# Fitting a nanobody to a glutaredoxin, swap by swap

The target, a glutaredoxin from unclassified Demerecviridae: MSYFILGFETGCKPCNQLKELCSKLVVPYTFINAKEAGNETGILLKKIVKELPDEEQVVPALFKKLDSGNFVLVGTGINRNSLYLMEHYA

The starting nanobody: EVQLVESGGGLVQPGRSLTLSCAASGFTFSTKAMGWYRQAPGKQRELVAAINRRITLYADSVKGRFTISRDNAKNSIYLQMNSLRPEDTALYYCAANGSRSDIAHLYWGQGTQVTVSS

This is the structural model for those sequences.
């Protein structure tokens, strides 16, 4: 099981805040730049976000990759993802 | 039913202090990650401070001035705000993580207004 952050590599303070939180909590992650065409994984994660209600189509998006290889969207936006990580990596 | 009730907001002069309180009910308080968020007019809501059973976290803009704390006996968290500045003016919200599932969810209070007049 591993985490993926979909976000913008530049110009995204909330994306940087989520990366910093993961570092403080020692949570490994792979970052995917949403502004790039990307590989098969990047295309999939962007599609998942695009299928959300408009108000939830925001970065950063936090995903969990299960051992099965399937992705689960944890949430979008720094606010909900911050307290999720704080609680689960206490 | 989860309830979060903020209090302690008000109008204060720059350089003064306020203490915000958030009383929580409807969940096992001692295990929850909780935080203070704020929203100024025309801006997005931002994290101010968060606390779990192990660590605290602060936004860079408030480090050294604000302190988050928790009192498990009173099911409450607090935000001690010192050296207040006009840019701290905002509606302050208490939030709690909603579940232990793989999906993040927040419960929010209704907010308490803090106004720092220059």
């Amino acid at each position: 099981m591993s985490y993926f952050i979909l976000g913008f590599e530049t110009g995204c303070k909330p994306c940087n805040q989520l990366k910093e939180l993961c570092s403080k909590l020692v949570v490994p992650y792979t970052f995917i730049n949403a502004k790039e065409a990307g590989n098969e994984t990047g295309i999939l994660l962007k599609k998942i976000v695009k299928e959300l209600p408009d108000e939830e189509q925001v970065v950063p998006a936090l995903f969990k990759k299960l051992d099965s290889g399937n992705f689960v969207l944890v949430g979008t936006g720094i606010n909900r993802n911050s307290l999720y990580l704080m609680e689960h990596y206490a | 039913e989860v309830q979060l009730v903020e209090s302690g907001g008000g109008l204060v002069q720059p350089g003064r202090s306020l203490t915000l309180s958030c009383a929580a009910s409807g969940f096992t308080f001692s295990t929850k990650a909780m935080g203070w968020y704020r929203q100024a007019p025309g801006k997005q809501r931002e994290l101010v401070a968060a606390i779990n059973r192990r660590i605290t976290l602060y936004a860079d803009s408030v480090k050294g001035r604000f302190t988050i704390s928790r009192d498990n006996a009173k099911n409450s968290i607090y935000l001690q705000m010192n050296s207040l500045r006009p840019e701290d003016t905002a509606l302050y919200y208490c939030a709690a993580n909603g579940s232990r599932s793989d999906i993040a969810h927040l419960y929010w209070g209704q907010g308490t207004q803090v106004t720092v007049s220059s």

The site is mostly helical. One stretch of the target presents hydrophobic Leu83, Tyr84 and Met86 among polar Asn79, Arg80 and Glu87. Another offers Leu21, Lys24 and Leu25, while a strand supplies Lys64. Numbering is sequential along each chain, with no antibody scheme applied.

All structures and binding effects here are computed predictions rather than measurements. A script chooses the swaps, and each candidate is built from and compared with the best design so far, called the template.

## Candidate 1

With Lys32Val in place, predicted binding is weaker than for the starting template. The binder's Lys32, in the CDR1 loop, forms a salt bridge with target Glu87. Short, uncharged valine hardly reaches that glutamate, which also loses its hydrogen bond to binder Asn97. These lost polar contacts probably explain the decline.

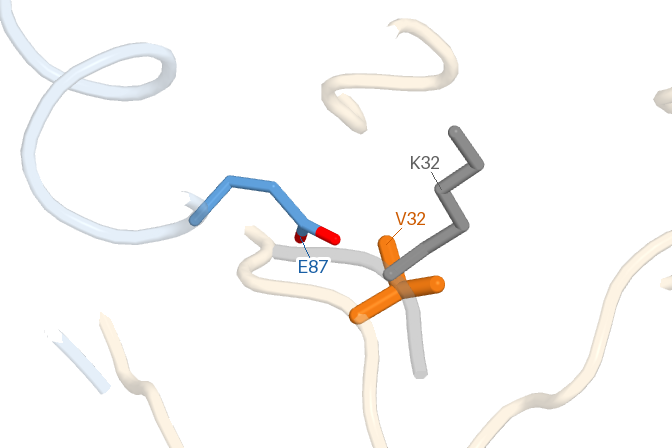
Lys32Val beside target Glu87, with the old side chain in gray, the new one in orange and the target in blue. Each close-up shows one of several predicted models, with close polar atoms joined by dashes; the text goes by what most predictions agree on, which may be fewer bonds.

## Candidate 2

In a word, the prediction for Thr31Ala is neutral. This CDR1 position only grazes target Glu87 with either side chain, so there seems to be little to lose. The template keeps its threonine.

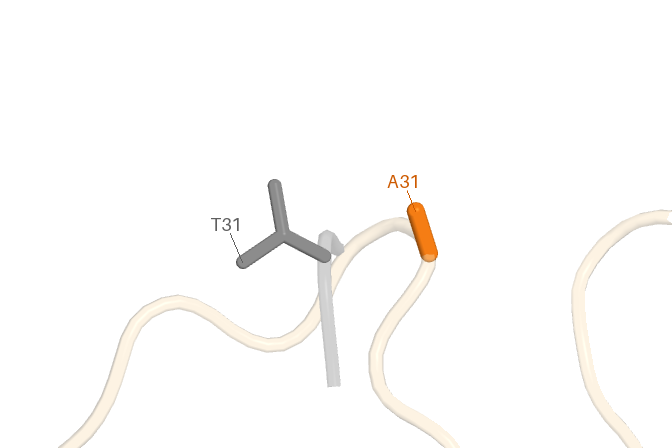
Thr31Ala, with no target residue near enough to draw.

## Candidate 3

The swaps are Lys32Ala, Arg54Ala, Ile55Leu and Asp102Ser, and the computed verdict is destabilizing for binding. CDR1 loses its salt bridge to target Glu87, and CDR3 its bridge to target Lys64. CDR2 gives up a hydrogen bond to the target's Tyr89 backbone and loosens against Met86. With losses so widespread, no single swap can be blamed.

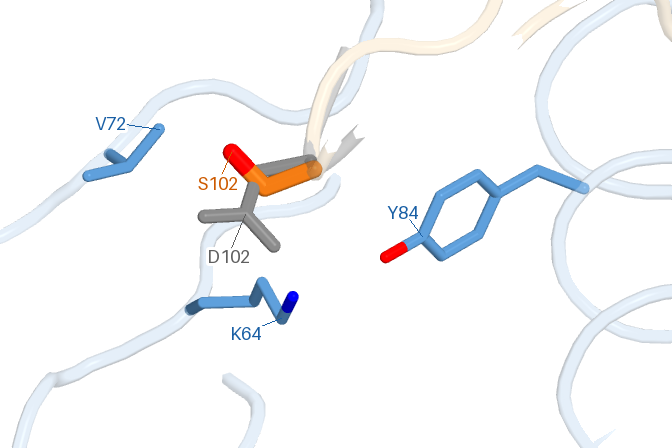
Asp102Ser near target Lys64, Val72 and Tyr84.

## Candidate 4

After Ala33Phe, Met34Leu, Ile55Met and Ser101Ile, the modelled interface is far less stable. Binder Ala33 nestles against target Met86 and Glu87, making a backbone hydrogen bond to the latter. A phenyl ring may not fit there, but the candidate has no reliable docking position in which to check this.

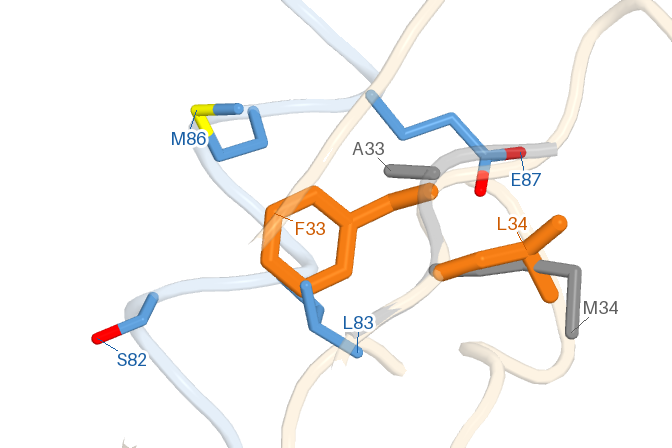
Ala33Phe and Met34Leu laid onto the template's pose, with target Ser82, Leu83, Met86 and Glu87.

## Candidate 5

The expected effect of Gly35Ser with Ala96Trp is weaker binding. Both original residues are tiny and lie at the edge of contact with target Leu83. Added bulk could disturb that fit or the nanobody's own packing, though the new complex is too uncertain to say.

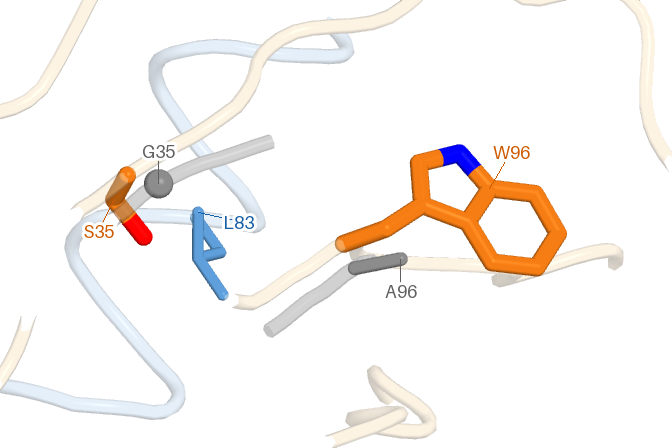
Gly35Ser and Ala96Trp near target Leu83.

## Candidate 6

With Ile51Phe and Leu57Ile in CDR2, predicted binding is stronger than for the template. Binder position 57 keeps its contact with target Leu21 and trades Lys24 for Met86, plausibly a better partner for a hydrophobic side chain. Binder Lys32 also settles against target Glu87. Position 51 stays marginal to the interface but may help indirectly. Both swaps carry forward.

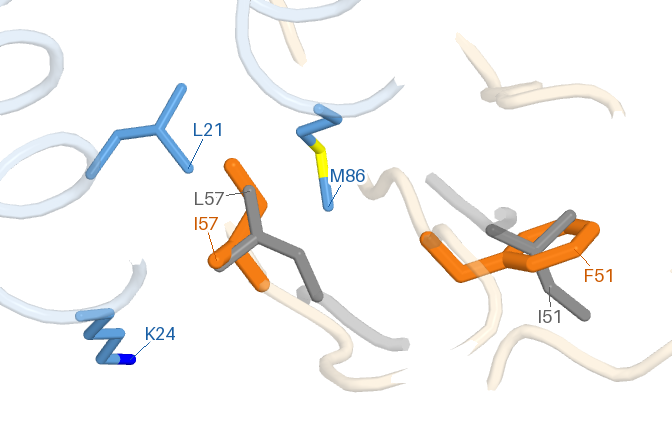
Leu57Ile and Ile51Phe with target Leu21, Lys24 and Met86.

## Candidate 7

Summed up in a word, the forecast for Phe51Arg with Ser99Gly is worse. Glycine removes the contact between CDR3's Ser99 and target Tyr84, while position 51 still only brushes target Met86. Binder Ser101 gains backbone hydrogen bonds, but these apparently fail to offset the hydrogen bonds lost by the binder's Ala33, Tyr37 and Arg53.

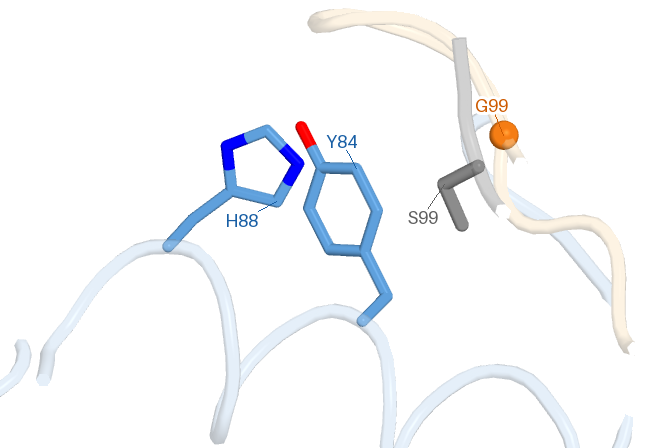
Ser99Gly near target Tyr84 and His88.

## Candidate 8

For Ala33Met with Asn52Tyr, the computed verdict is strongly destabilizing. In the template, both binder residues rest against target Met86, and Asn52 hydrogen bonds to its backbone. Enlarging both may crowd this corner, although no dependable arrangement emerges for the candidate.

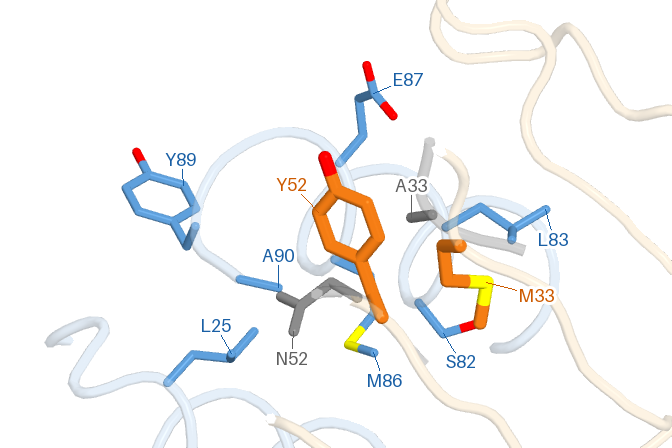
Asn52Tyr and Ala33Met among target residues including Met86, Glu87 and Ala90.

## Candidate 9

The interface after Ala33Asn and Ala95Phe is predicted to be much less stable. Asparagine adds size and polarity beside target Met86, while phenylalanine enlarges a residue at the base of CDR3 that scarcely meets target Leu83. Either could be responsible, and the binder cannot be placed with confidence.

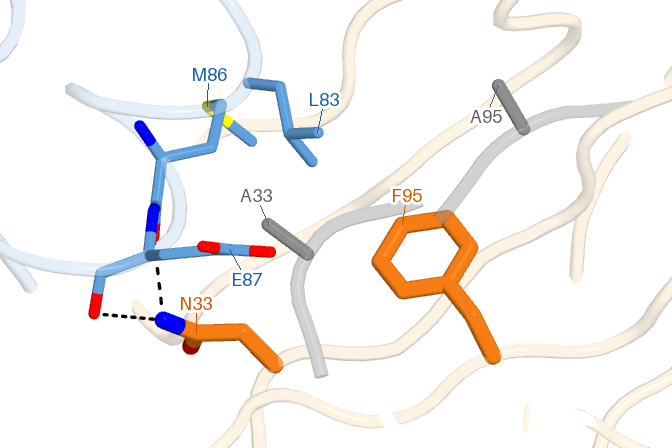
Ala33Asn and Ala95Phe with target Leu83, Met86 and Glu87.

## Candidate 10

Ser99Arg and Asp102Ser are expected to weaken binding. In CDR3, Arg99 finds no lasting partner where serine lay against target Tyr84, and Ser102 cannot replace the salt bridge to target Lys64. Making the loop more positive probably suits that lysine poorly.

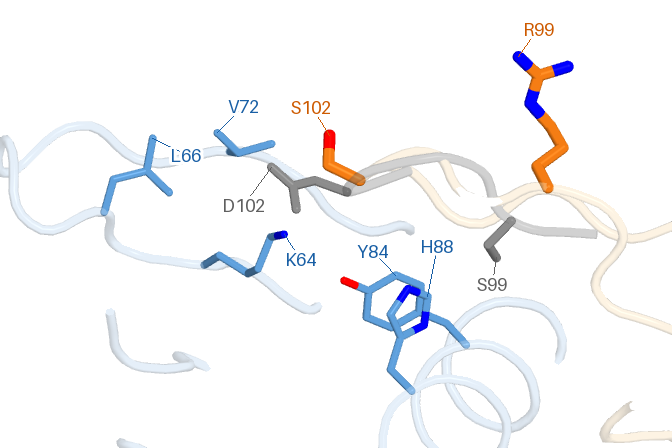
Asp102Ser and Ser99Arg near target Lys64, Tyr84 and His88.

## Candidate 11

With Lys32Arg and Asp102Pro in place, predicted binding is far weaker than for the template. The salt bridges to target Glu87 and Lys64 both disappear, even though arginine preserves the charge at binder position 32. Proline removes an acid and restricts the backbone, so it may also reshape CDR3.

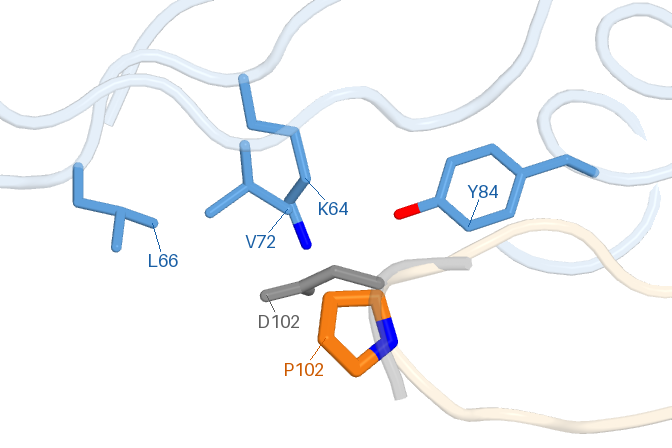
Asp102Pro near target Lys64, Leu66, Val72 and Tyr84.

## Candidate 12

The one-word prediction for Ile55Met with Ile57Glu is worse. Binder Glu57 gains a salt bridge to target Lys24 but leaves Leu21, while binder Met55 shifts from target Met86 toward Lys24. A new charge pair may not repay the cost of placing an acid against a largely hydrophobic patch.

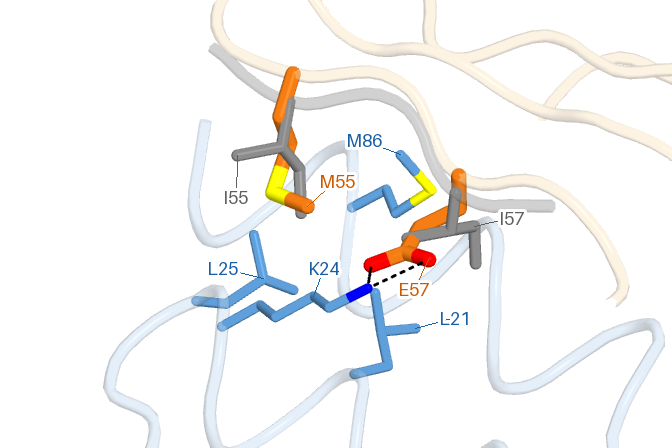
Ile55Met and Ile57Glu with target Leu21, Lys24, Leu25 and Met86.

## Candidate 13

The swap is Asn97Leu, and the computed verdict is stabilizing for binding. In CDR3, asparagine lies against target Leu83 and Glu87, whereas leucine meets Leu83 and Tyr84. A nonpolar side chain of similar size probably matches this greasy surface better. Elsewhere, some hydrogen bonds go, while framework Leu47 gains contact with target Gln17 and Ile78. Leu97 joins the template.

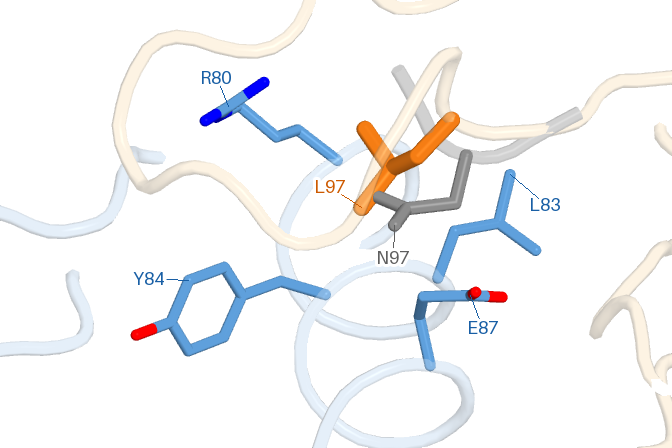
Asn97Leu with target Arg80, Leu83, Tyr84 and Glu87.

## Candidate 14

After Ala33Val, Arg54Tyr, Ala96Leu and Leu97Phe, the modelled interface is far less stable. Several swaps add bulk facing the target helix that carries Leu83 and Met86. Crowding is a reasonable guess, but there is no trustworthy pose to separate their effects.

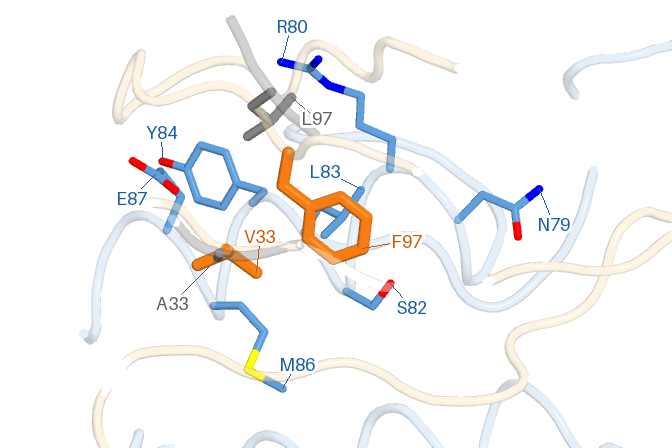
Leu97Phe and Ala33Val laid onto the template's pose, near target Leu83, Tyr84, Met86 and Glu87.

## Candidate 15

The expected effect of Ile57Val with Leu97Tyr is much weaker binding. The smaller valine keeps target Leu21 but loses Glu20 and Met86. Tyrosine touches more of the target than leucine does, adding Glu87 and His88, yet binder Lys32 stops packing against that glutamate. Thinner CDR2 packing and an oversized ring could both contribute.

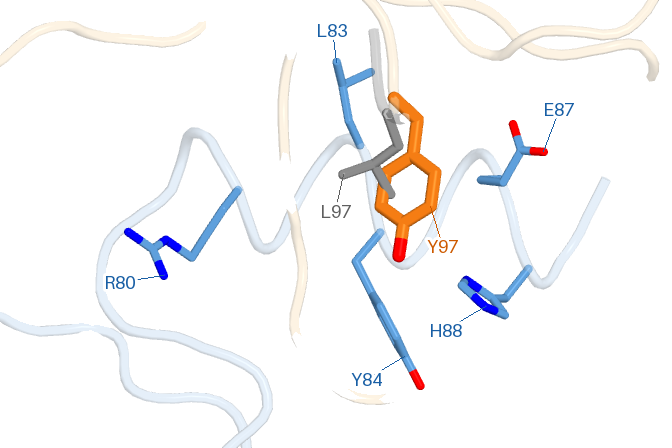
Leu97Tyr with target Arg80, Leu83, Tyr84, Glu87 and His88.

## Candidate 16

With Ile57His, Asp102Glu, Ile103Arg and Leu106Phe in place, predicted binding is stronger than for the template. His57 lies against target Leu21 and Lys24, Glu102 preserves the salt bridge to target Lys64, and Phe106 covers target Asn79, Arg80 and Leu83 as leucine did. Arg103 has no consistent partner.

In the framework, Tyr37 gains contact with target Ile78 and Gln44 with target Pro14. Against that, binder Lys32 loses its salt bridge and Arg38 approaches the like charge of target Lys13. The contacts single out no cause, and all four swaps carry forward.

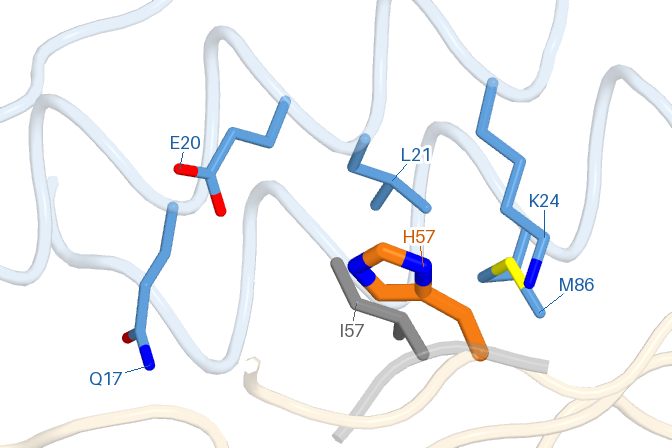
Ile57His with target Gln17, Glu20, Leu21, Lys24 and Met86.

## Candidate 17

For Phe51Trp, Ala59Val, Arg100Phe and Glu102Arg, the prediction in a word is worse. Binder position 100 lets go of target Glu87 and His88, and reversing the charge at 102 ends the salt bridge with target Lys64. Binder Val59 now meets target Gln17 and binder Lys32 regains its bridge, but the CDR3 losses plausibly outweigh these gains.

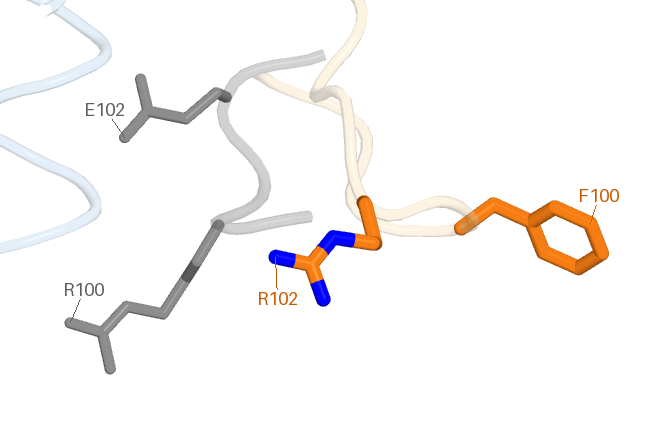
Glu102Arg and Arg100Phe, with the old binder laid onto the new pose and no target residue near enough to draw.

## Candidate 18

Ala33Trp with Arg53Ile earns a computed verdict of strongly destabilizing. Binder Arg53 normally leans on target Ala90, and tryptophan would need far more room than alanine beside target Met86 and Glu87. The binding geometry is unresolved, but the result fits the other enlargements at position 33.

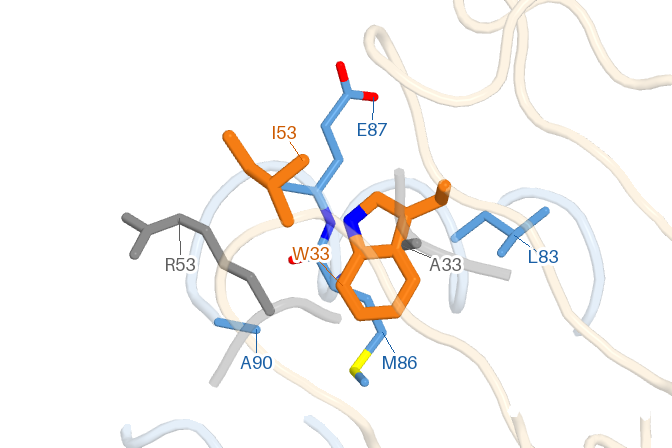
Ala33Trp and Arg53Ile with target Leu83, Met86, Glu87 and Ala90.

## Candidate 19

The interface after Asn52Trp is predicted to be far less stable. Tryptophan still touches target Met86 but forfeits asparagine's hydrogen bond to its backbone. Binder Ala33 also loses its packing against target Met86 and its hydrogen bond to Glu87, suggesting that one large ring in CDR2 disrupts the fit of its neighbors too.

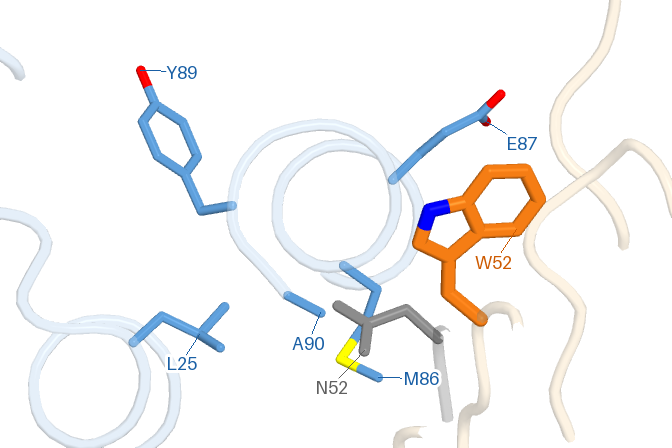
Asn52Trp with target Leu25, Met86, Glu87, Tyr89 and Ala90.

## The resulting design

Candidate 16 is the best overall, with predicted binding far better than at the start. It carries Ile51Phe, Leu57His, Asn97Leu, Asp102Glu, Ile103Arg and Leu106Phe, and its interface is modelled with confidence.

Its sequence: EVQLVESGGGLVQPGRSLTLSCAASGFTFSTKAMGWYRQAPGKQRELVAAFNRRITHYADSVKGRFTISRDNAKNSIYLQMNSLRPEDTALYYCAALGSRSERAHFYWGQGTQVTVSS

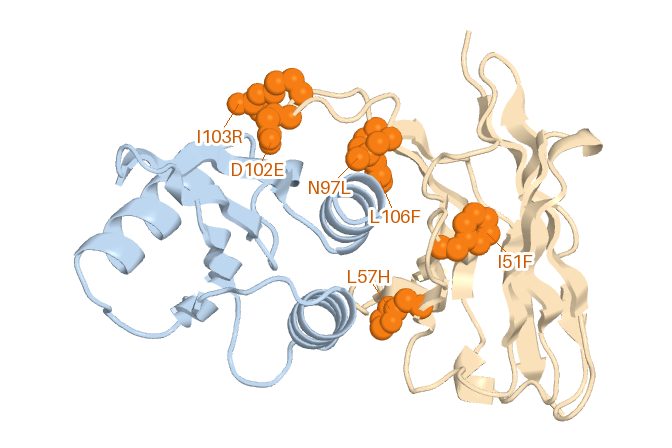
The final complex, with the target in pale blue, the binder in pale orange and side chains that differ from the start as orange spheres.

## What this target wants from a binder

The predictions favor hydrophobic cover around target Leu83 and Tyr84, supplied by binder Leu97 and Phe106 with framework Tyr37. Leucine at 97 is the only improvement isolated by a single swap, and candidates with aromatic residues there, alongside other changes, fare much worse.

Beside target Met86 and Glu87, they favor small residues that allow backbone hydrogen bonds: alanine at binder position 33 and asparagine at 52. Every candidate that enlarges either is far worse, although position 33 never changes alone.

They also favor an acid, aspartate or glutamate, at binder position 102 to pair with target Lys64. Binder Lys32 appears useful early, but the final design manages without its salt bridge. Near target Leu21, isoleucine and histidine at binder position 57 each appear in improved designs, while valine and glutamate appear in poorer ones.

The changes to avoid, on these predictions, are adding bulk at binder positions 33 and 52, removing the negative charge at 102, and giving up hydrophobic packing in CDR2 for a new salt bridge.